# Designing a minibinder against a MoaF-like domain-containing protein

The target is a MoaF-like domain-containing protein from the Terrabacteria group.

Target sequence: MTVFEKVRGKRVDVDYESGDHYVSDYLSESELRWNALSVVGEGEPSSEVDPYDAVALGEDVYMVNWIEEAGVVASQVADFGNSRVTTFLTWPEEGAHGGRGKMVLEGRLTLVG

Starting binder: SLEEIRAIEAAIAGYEAELVVLFAEEADLIAQGPEDPDVREELDATIKKIQQVQYNLFMARERLAKQ

Folding the sequences together gives this model.
Amino acid sequence: MTVFEKVRGKRVDVDYESGDHYVSDYLSESELRWNALSVVGEGEPSSEVDPYDAVALGEDVYMVNWIEEAGVVASQVADFGNSRVTTFLTWPEEGAHGGRGKMVLEGRLTLVG
Amino acid sequence: SLEEIRAIEAAIAGYEAELVVLFAEEADLIAQGPEDPDVREELDATIKKIQQVQYNLFMARERLAKQ
Repeated sequence: MTVFEKVRGKRVDVDYESGDHYVSDYLSESELRWNALSVVGEGEPSSEVDPYDAVALGEDVYMVNWIEEAGVVASQVADFGNSRVTTFLTWPEEGAHGGRGKMVLEGRLTLVG
Repeated sequence: SLEEIRAIEAAIAGYEAELVVLFAEEADLIAQGPEDPDVREELDATIKKIQQVQYNLFMARERLAKQ
């Protein structure tokens, strides 16, 4: 079962402990749209359609990876069974180890709609 | 628009100022001794704040470059 088949007809609410809050629409087996429900920074997009790759890690658990237009890479572990999400983000960062900034976001994940 | 550019530039300046403060806090916590569990907890929280501001700064600079 692909992640698209898992969430078909529903939206994925991602509520991070940081206060960042998103809802994602899986548009197909290859594209998703994330939509910010929290305040975004000045001039940042509040939504974007990105190609993704996903793999099942176990029953109800998926790794979902995408690259955003700005060059942010997201690697997300979506655990539908436990309603938990962990997302690794990386971006270009001069002077950082490997030239990359990084951050881990953790939160709750629920199927809505 | 010039209005949008000025808002982004103000955000960048704010993030840069936040990082100066956070880096000073990080250095102070390291000097206090990160082997202490209470110091370690505060240091980890400060590191997470730094990462968030670095992300925000990266995104703001990307938006400015697209203007």

All structures and effects on binding described here come from computation, not experiment.

## Step 1: I8F/Q54Y/Y55I/E62M

Tyr55, on the binder's second helix, rests against target Val72, Trp91 and Met103, while the other three residues only graze the target. The variant comes out far behind in the prediction and has no reliable pose. Losing the tyrosine ring from this hydrophobic patch is a plausible cause, though four simultaneous changes cannot establish that.

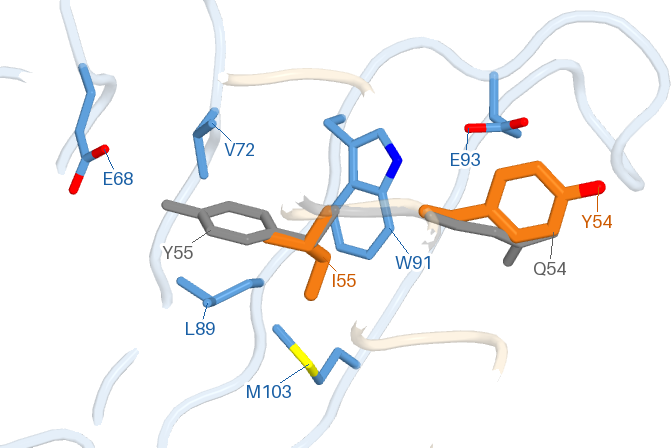
Q54Y and Y55I overlaid on the earlier pose near target Val72, Trp91, Glu93 and Met103, with old side chains gray, new ones orange and target residues blue. Each close-up shows one of several predicted models, with close polar atoms joined by dashes; the discussion ignores those that don't recur across predictions.

## Step 2: A7K/Q54Y/E62V/R63N

Binder Arg63 lies against target Gly43, and the other three residues make only marginal contact. The predicted effect is strongly negative, and the binder cannot be placed with confidence. Both steps so far include Q54Y, so a bulky ring beside target Trp91 and Glu93 may fit poorly.

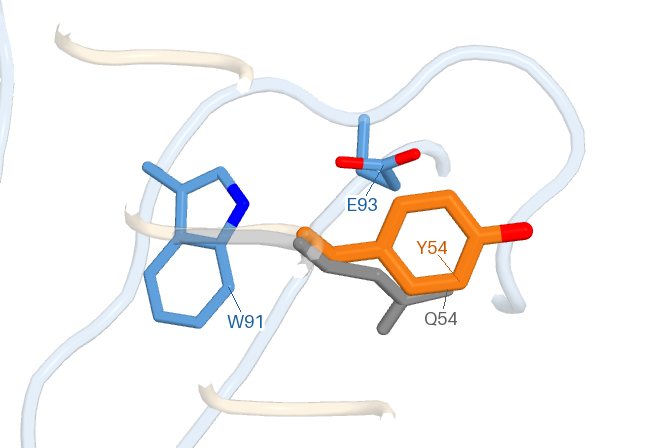
Q54Y overlaid on the earlier pose beside target Trp91 and Glu93.

## Step 3: Y55E

Glutamate replaces the binder tyrosine that covers target Val72, Trp91 and Met103. This single change is predicted to destabilize the complex severely. The binder adopts another pose, in which Glu55 has no lasting contact. A charged carboxylate is probably a poor substitute for a ring on these nonpolar strand residues.

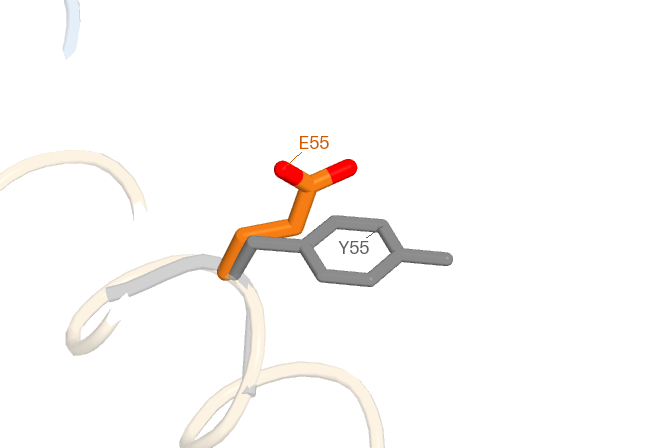
Y55E, with the earlier binder overlaid on the variant's pose.

## Step 4: E4L/Q52G/Y55E/R63P

Alongside Tyr55, this step replaces binder Gln52 and Arg63, which touch target Met103 and Gly43 respectively, and Glu4, which has no steady partner. The modelled interaction gets weaker. The pose changes, and none of the new residues holds a contact. Glycine and proline can disrupt helices, yet the loss is smaller than with Y55E alone, which the contacts do not explain.

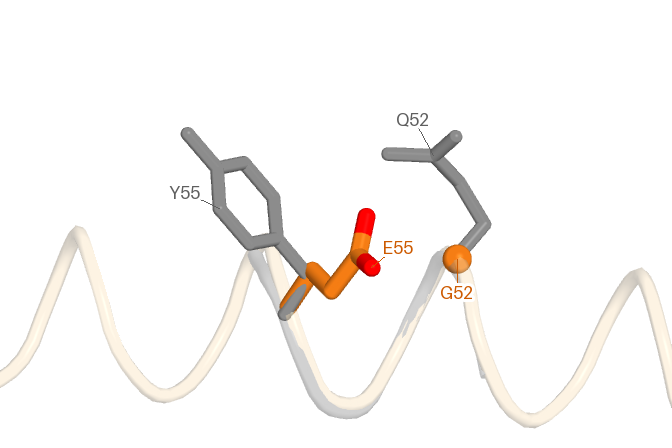
Y55E and Q52G, with the earlier binder overlaid on the variant's pose.

## Step 5: Q52F

Binder Gln52, which leans on target Met103, becomes phenylalanine. The prediction puts this variant far behind. The binder sits differently, leaving Phe52 without a stable partner. Despite the nearby methionine, this site may need a polar or flexible side chain.

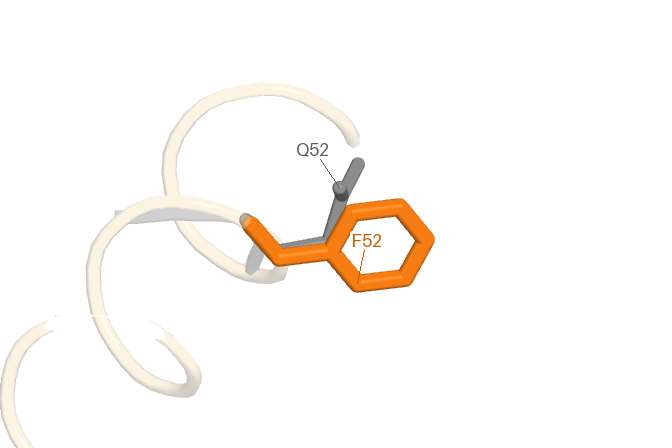
Q52F, with the earlier binder superimposed on the variant.

## Step 6: Y55A

Alanine removes the binder ring that contacts target Val72, Trp91 and Met103, without adding charge. The predicted effect is negative. The pose again differs, and Ala55 makes no steady contact. Comparison with Y55E suggests that losing the ring is costly in itself and that a negative charge adds to the cost.

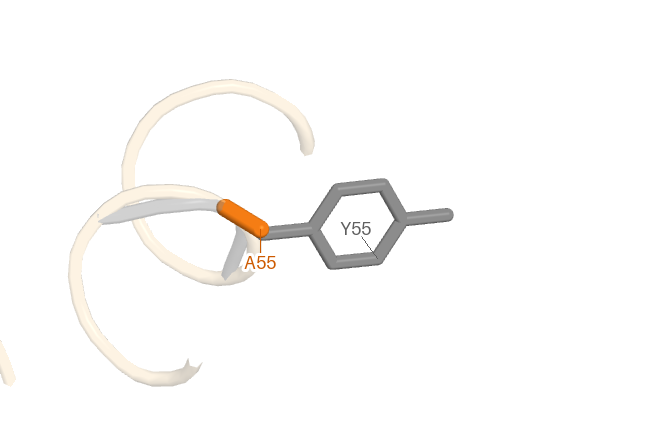
Y55A, with the earlier binder superimposed on the variant.

## Step 7: A7S/F58W/M59S/E62D

Binder Phe58 sits among target Ala70, Val72, Trp91 and Pro92, and binder Met59 meets target Glu44 and Ala70. The other two positions are peripheral. The modelled interaction becomes much weaker, with no dependable pose. Tryptophan may be too large and serine too small, but their effects cannot be separated.

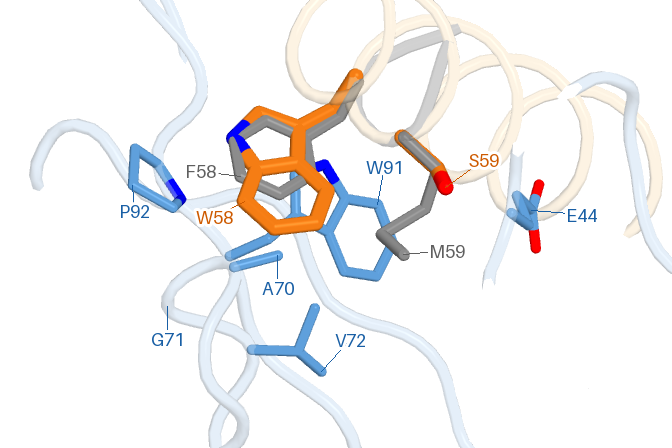
F58W and M59S overlaid on the earlier pose near target Glu44, Ala70, Val72, Trp91 and Pro92.

## Step 8: Q52R

Arginine replaces the binder glutamine beside target Met103. The change is predicted to stabilize the complex and enters the working design. Arg52 keeps that contact, reaches target Val40 and forms a salt bridge with target Asp20. Binder Gln54 also settles against target Glu93. Arginine likely suits this site because its long stem packs while its charged tip pairs with the acid, which phenylalanine cannot do.

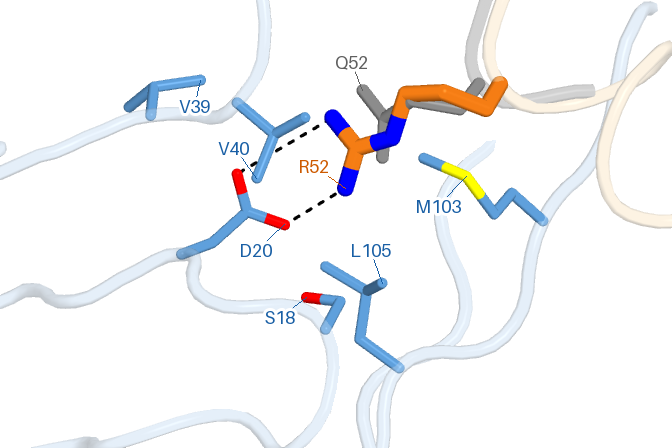
Q52R with target Asp20, Val40 and Met103.

## Step 9: Q54N

Binder Gln54, next to target Glu93, is shortened by one carbon. Predicted binding is essentially unchanged, so the working design keeps glutamine. Asn54 makes the same contact, suggesting that either amide fits. A salt bridge appears between binder Arg63 and target Glu42 without evident benefit.

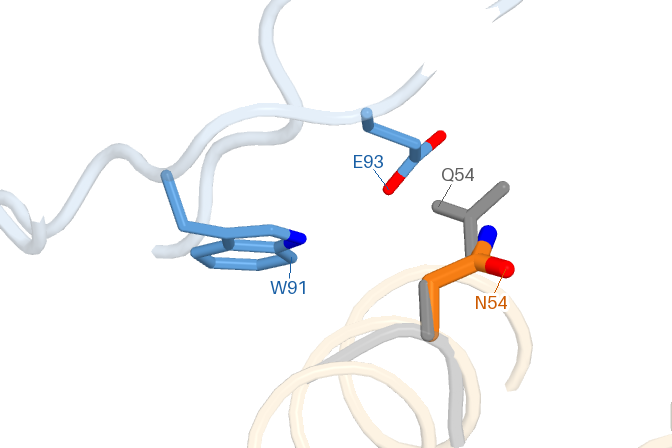
Q54N with target Trp91 and Glu93.

## Step 10: F23N/Q54N/F58Y/E62V

Binder Phe58 contacts target Ala70, Val72, Trp91 and Pro92. Binder Gln54 and Glu62 touch target Glu93 and Ala70 respectively, while Phe23 has no steady partner. The variant comes out ahead in the prediction, and all four changes are carried forward.

Tyr58 preserves the ring packing and adds a hydrogen bond to the backbone of target Ala70, a residue that binder Met59 and Val62 also touch. Asn54 stays against target Glu93. The new bond is a reasonable explanation, since Q54N alone is neutral, but F58Y is not tested separately.

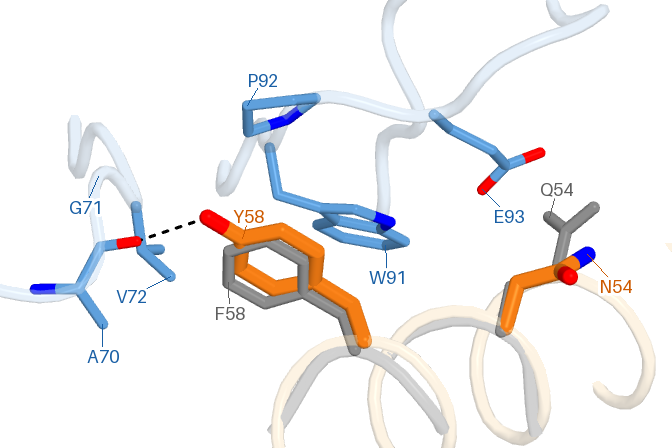
F58Y and Q54N with target Ala70, Val72, Trp91, Pro92 and Glu93.

## Step 11: A11R/N54D/N56G/Y58R

Binder Tyr58 provides ring packing and the bond to target Ala70, and binder Asn54 adjoins target Glu93. The other two residues make little or no contact. The predicted effect is large and negative, and no reliable pose emerges. Loss of the ring, repulsion between Asp54 and target Glu93, and a helix-loosening glycine could each contribute.

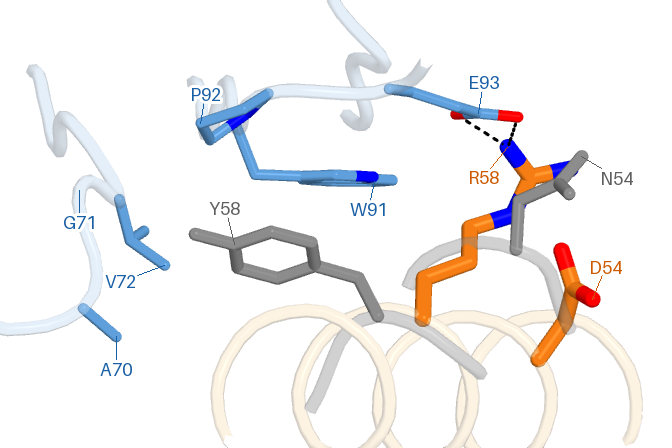
Y58R and N54D with target Ala70, Val72, Trp91 and Glu93.

## Step 12: Q51F/Y55V/N56M/R63Q

Binder Gln51 and Tyr55 share target Met103, binder Asn56 brushes target Val40 and Gly41, and binder Arg63 pairs with target Glu42. Together the changes are predicted to destabilize the complex greatly, leaving its arrangement uncertain. As with the earlier replacements of Tyr55, valine probably cannot cover the hydrophobic patch, although the other changes may share responsibility.

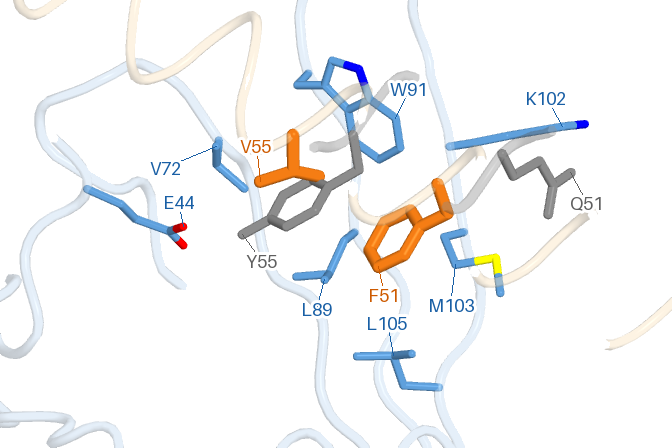
Q51F and Y55V with target Val72, Leu89, Trp91 and Met103.

## Step 13: Y15I/R52Y/Y58G/R63H

Binder Arg52 and Arg63 form salt bridges with target Asp20 and Glu42. Binder Tyr58 bonds to target Ala70, and binder Tyr15 skims target Gly41. The modelled interaction weakens sharply. The pose shifts, none of the new residues engages, and binder Asn54, Tyr55 and Met59 lose contacts too. Removing a packed ring and both salt bridges probably leaves too little to hold the helix in place.

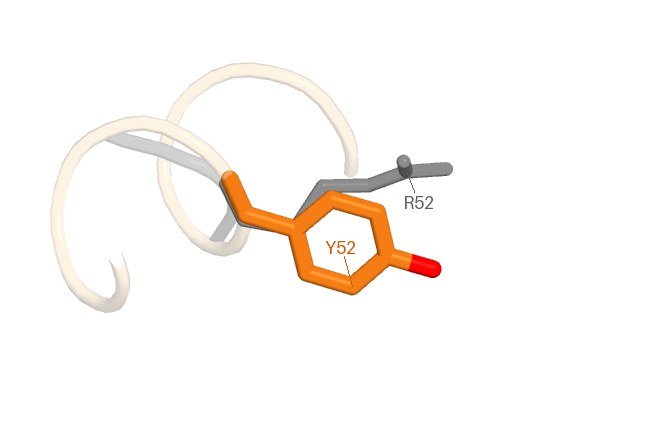
R52Y, with the earlier binder overlaid on the variant's pose.

## Step 14: Q51K/N54Q/A60K/R63H

Binder Gln51, Asn54 and Arg63 contact target Met103, Glu93 and Glu42 respectively, while Ala60 has no steady partner. The variant is about level in the prediction and is not adopted.

Gln54 hydrogen-bonds to target Glu93, and Lys60 and His63 bond to the backbone of target Glu42. However, the salt bridge at position 63 disappears, Lys51 approaches the like-charged target Lys102, and binder Arg52 leaves target Met103. These gains and losses may cancel.

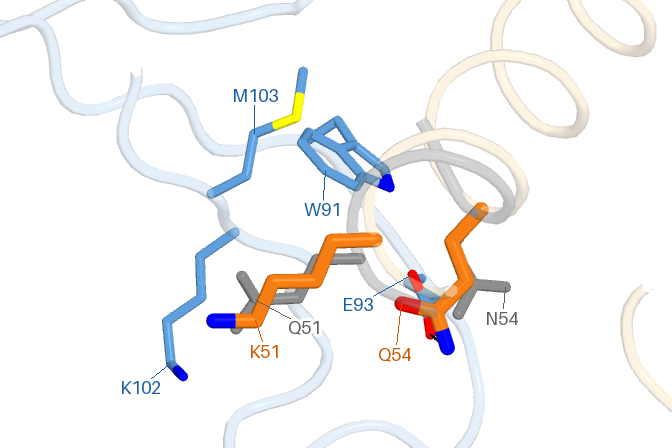
Q51K and N54Q with target Trp91, Glu93, Lys102 and Met103.

## Step 15: D36T/V53R/M59L/R63M

Binder Met59 touches target Ala70, and binder Arg63 pairs with target Glu42. Neither of the other two residues holds a contact. The modelled interaction gets stronger, and all four changes join the working design.

Met63 lies along the target loop at Gly43, Glu44 and Pro45, and Leu59 meets target Glu44. Thr36 and Arg53 stay unengaged. Binder Ala7 and Ile8, on the first helix, now press against target Glu42, and binder Tyr55 reaches target Leu89. Closer packing on this loop may outweigh the exposed salt bridge it replaces, though no single change can be credited.

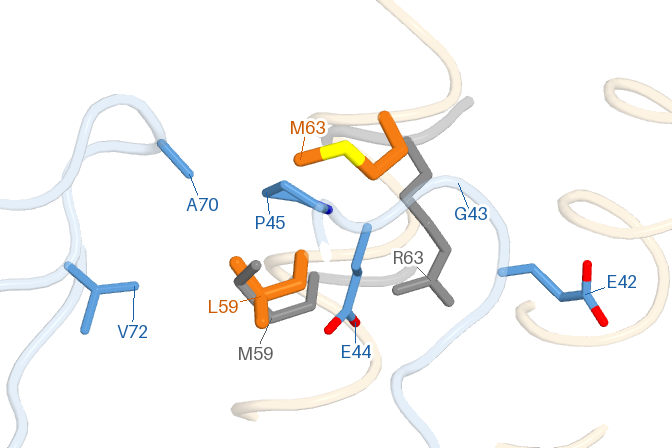
R63M and M59L with target Glu42, Gly43, Glu44, Pro45 and Ala70.

## Step 16: A7E/Q51L/R52Y/N54Q

Binder Arg52 pairs with target Asp20, binder Ala7 and Asn54 touch target Glu42 and Glu93 respectively, and Gln51 makes only glancing contact. This combination falls far behind in the prediction.

Tyr52 hydrogen-bonds to target Asp20 and contacts target Ser18, Val40 and Met103, the last of which Leu51 also touches. However, binder positions 7 and 8 lose target Glu42, Tyr58 loses target Val72, Leu59 loses target Glu44, and Gln54 scarcely reaches the target. The missing salt bridge and repulsion between Glu7 and the acidic target loop are both plausible causes.

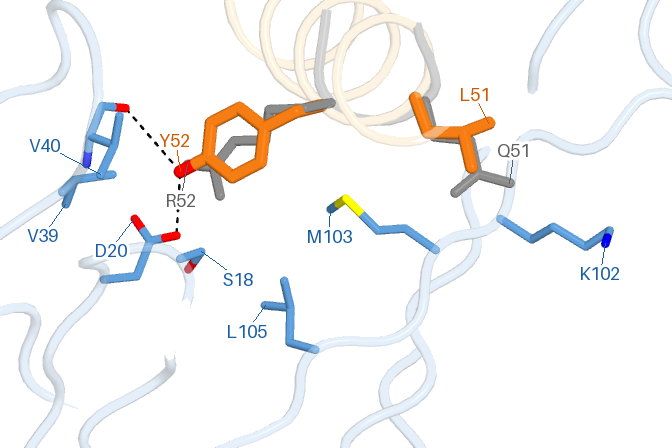
R52Y and Q51L with target Ser18, Asp20, Val40 and Met103.

## The final design and what the target favors

The best design comes from step 15. It carries F23N/D36T/Q52R/V53R/Q54N/F58Y/M59L/E62V/R63M, has a confidently modelled interface and is far ahead of the starting binder in the prediction.

Final sequence: SLEEIRAIEAAIAGYEAELVVLNAEEADLIAQGPETPDVREELDATIKKIQRRNYNLYLARVMLAKQ

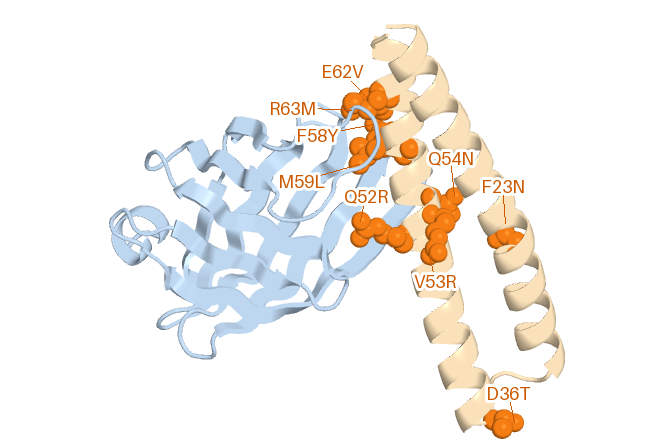
The final complex, with the target pale blue, the binder pale orange and side chains that differ from the start as orange spheres.

The predictions favor a helix that lays two aromatic rings on the target's hydrophobic strands. Binder Tyr55 covers target Val72, Leu89, Trp91 and Met103, while binder Tyr58 contacts target Val72, Trp91 and Pro92 and bonds to the Ala70 backbone. Beside them, binder Arg52 supplies a long, positive side chain for target Asp20. Single changes support the choices at 52 and 55, whereas the case for Tyr58 rests on combined changes.

Around this core, the predictions accept an amide at binder position 54 beside target Glu93. They appear to favor nonpolar residues elsewhere: binder Val62 against target Ala70, and binder Ala7, Ile8, Ala11, Leu59 and Met63 along the target loop from Glu42 to Pro45.

They disfavor smaller or acidic replacements for Tyr55 and aromatic residues at binder position 52. With less certainty, they also argue against tyrosine or aspartate at 54, tryptophan, arginine or glycine at 58, and charged residues at 7.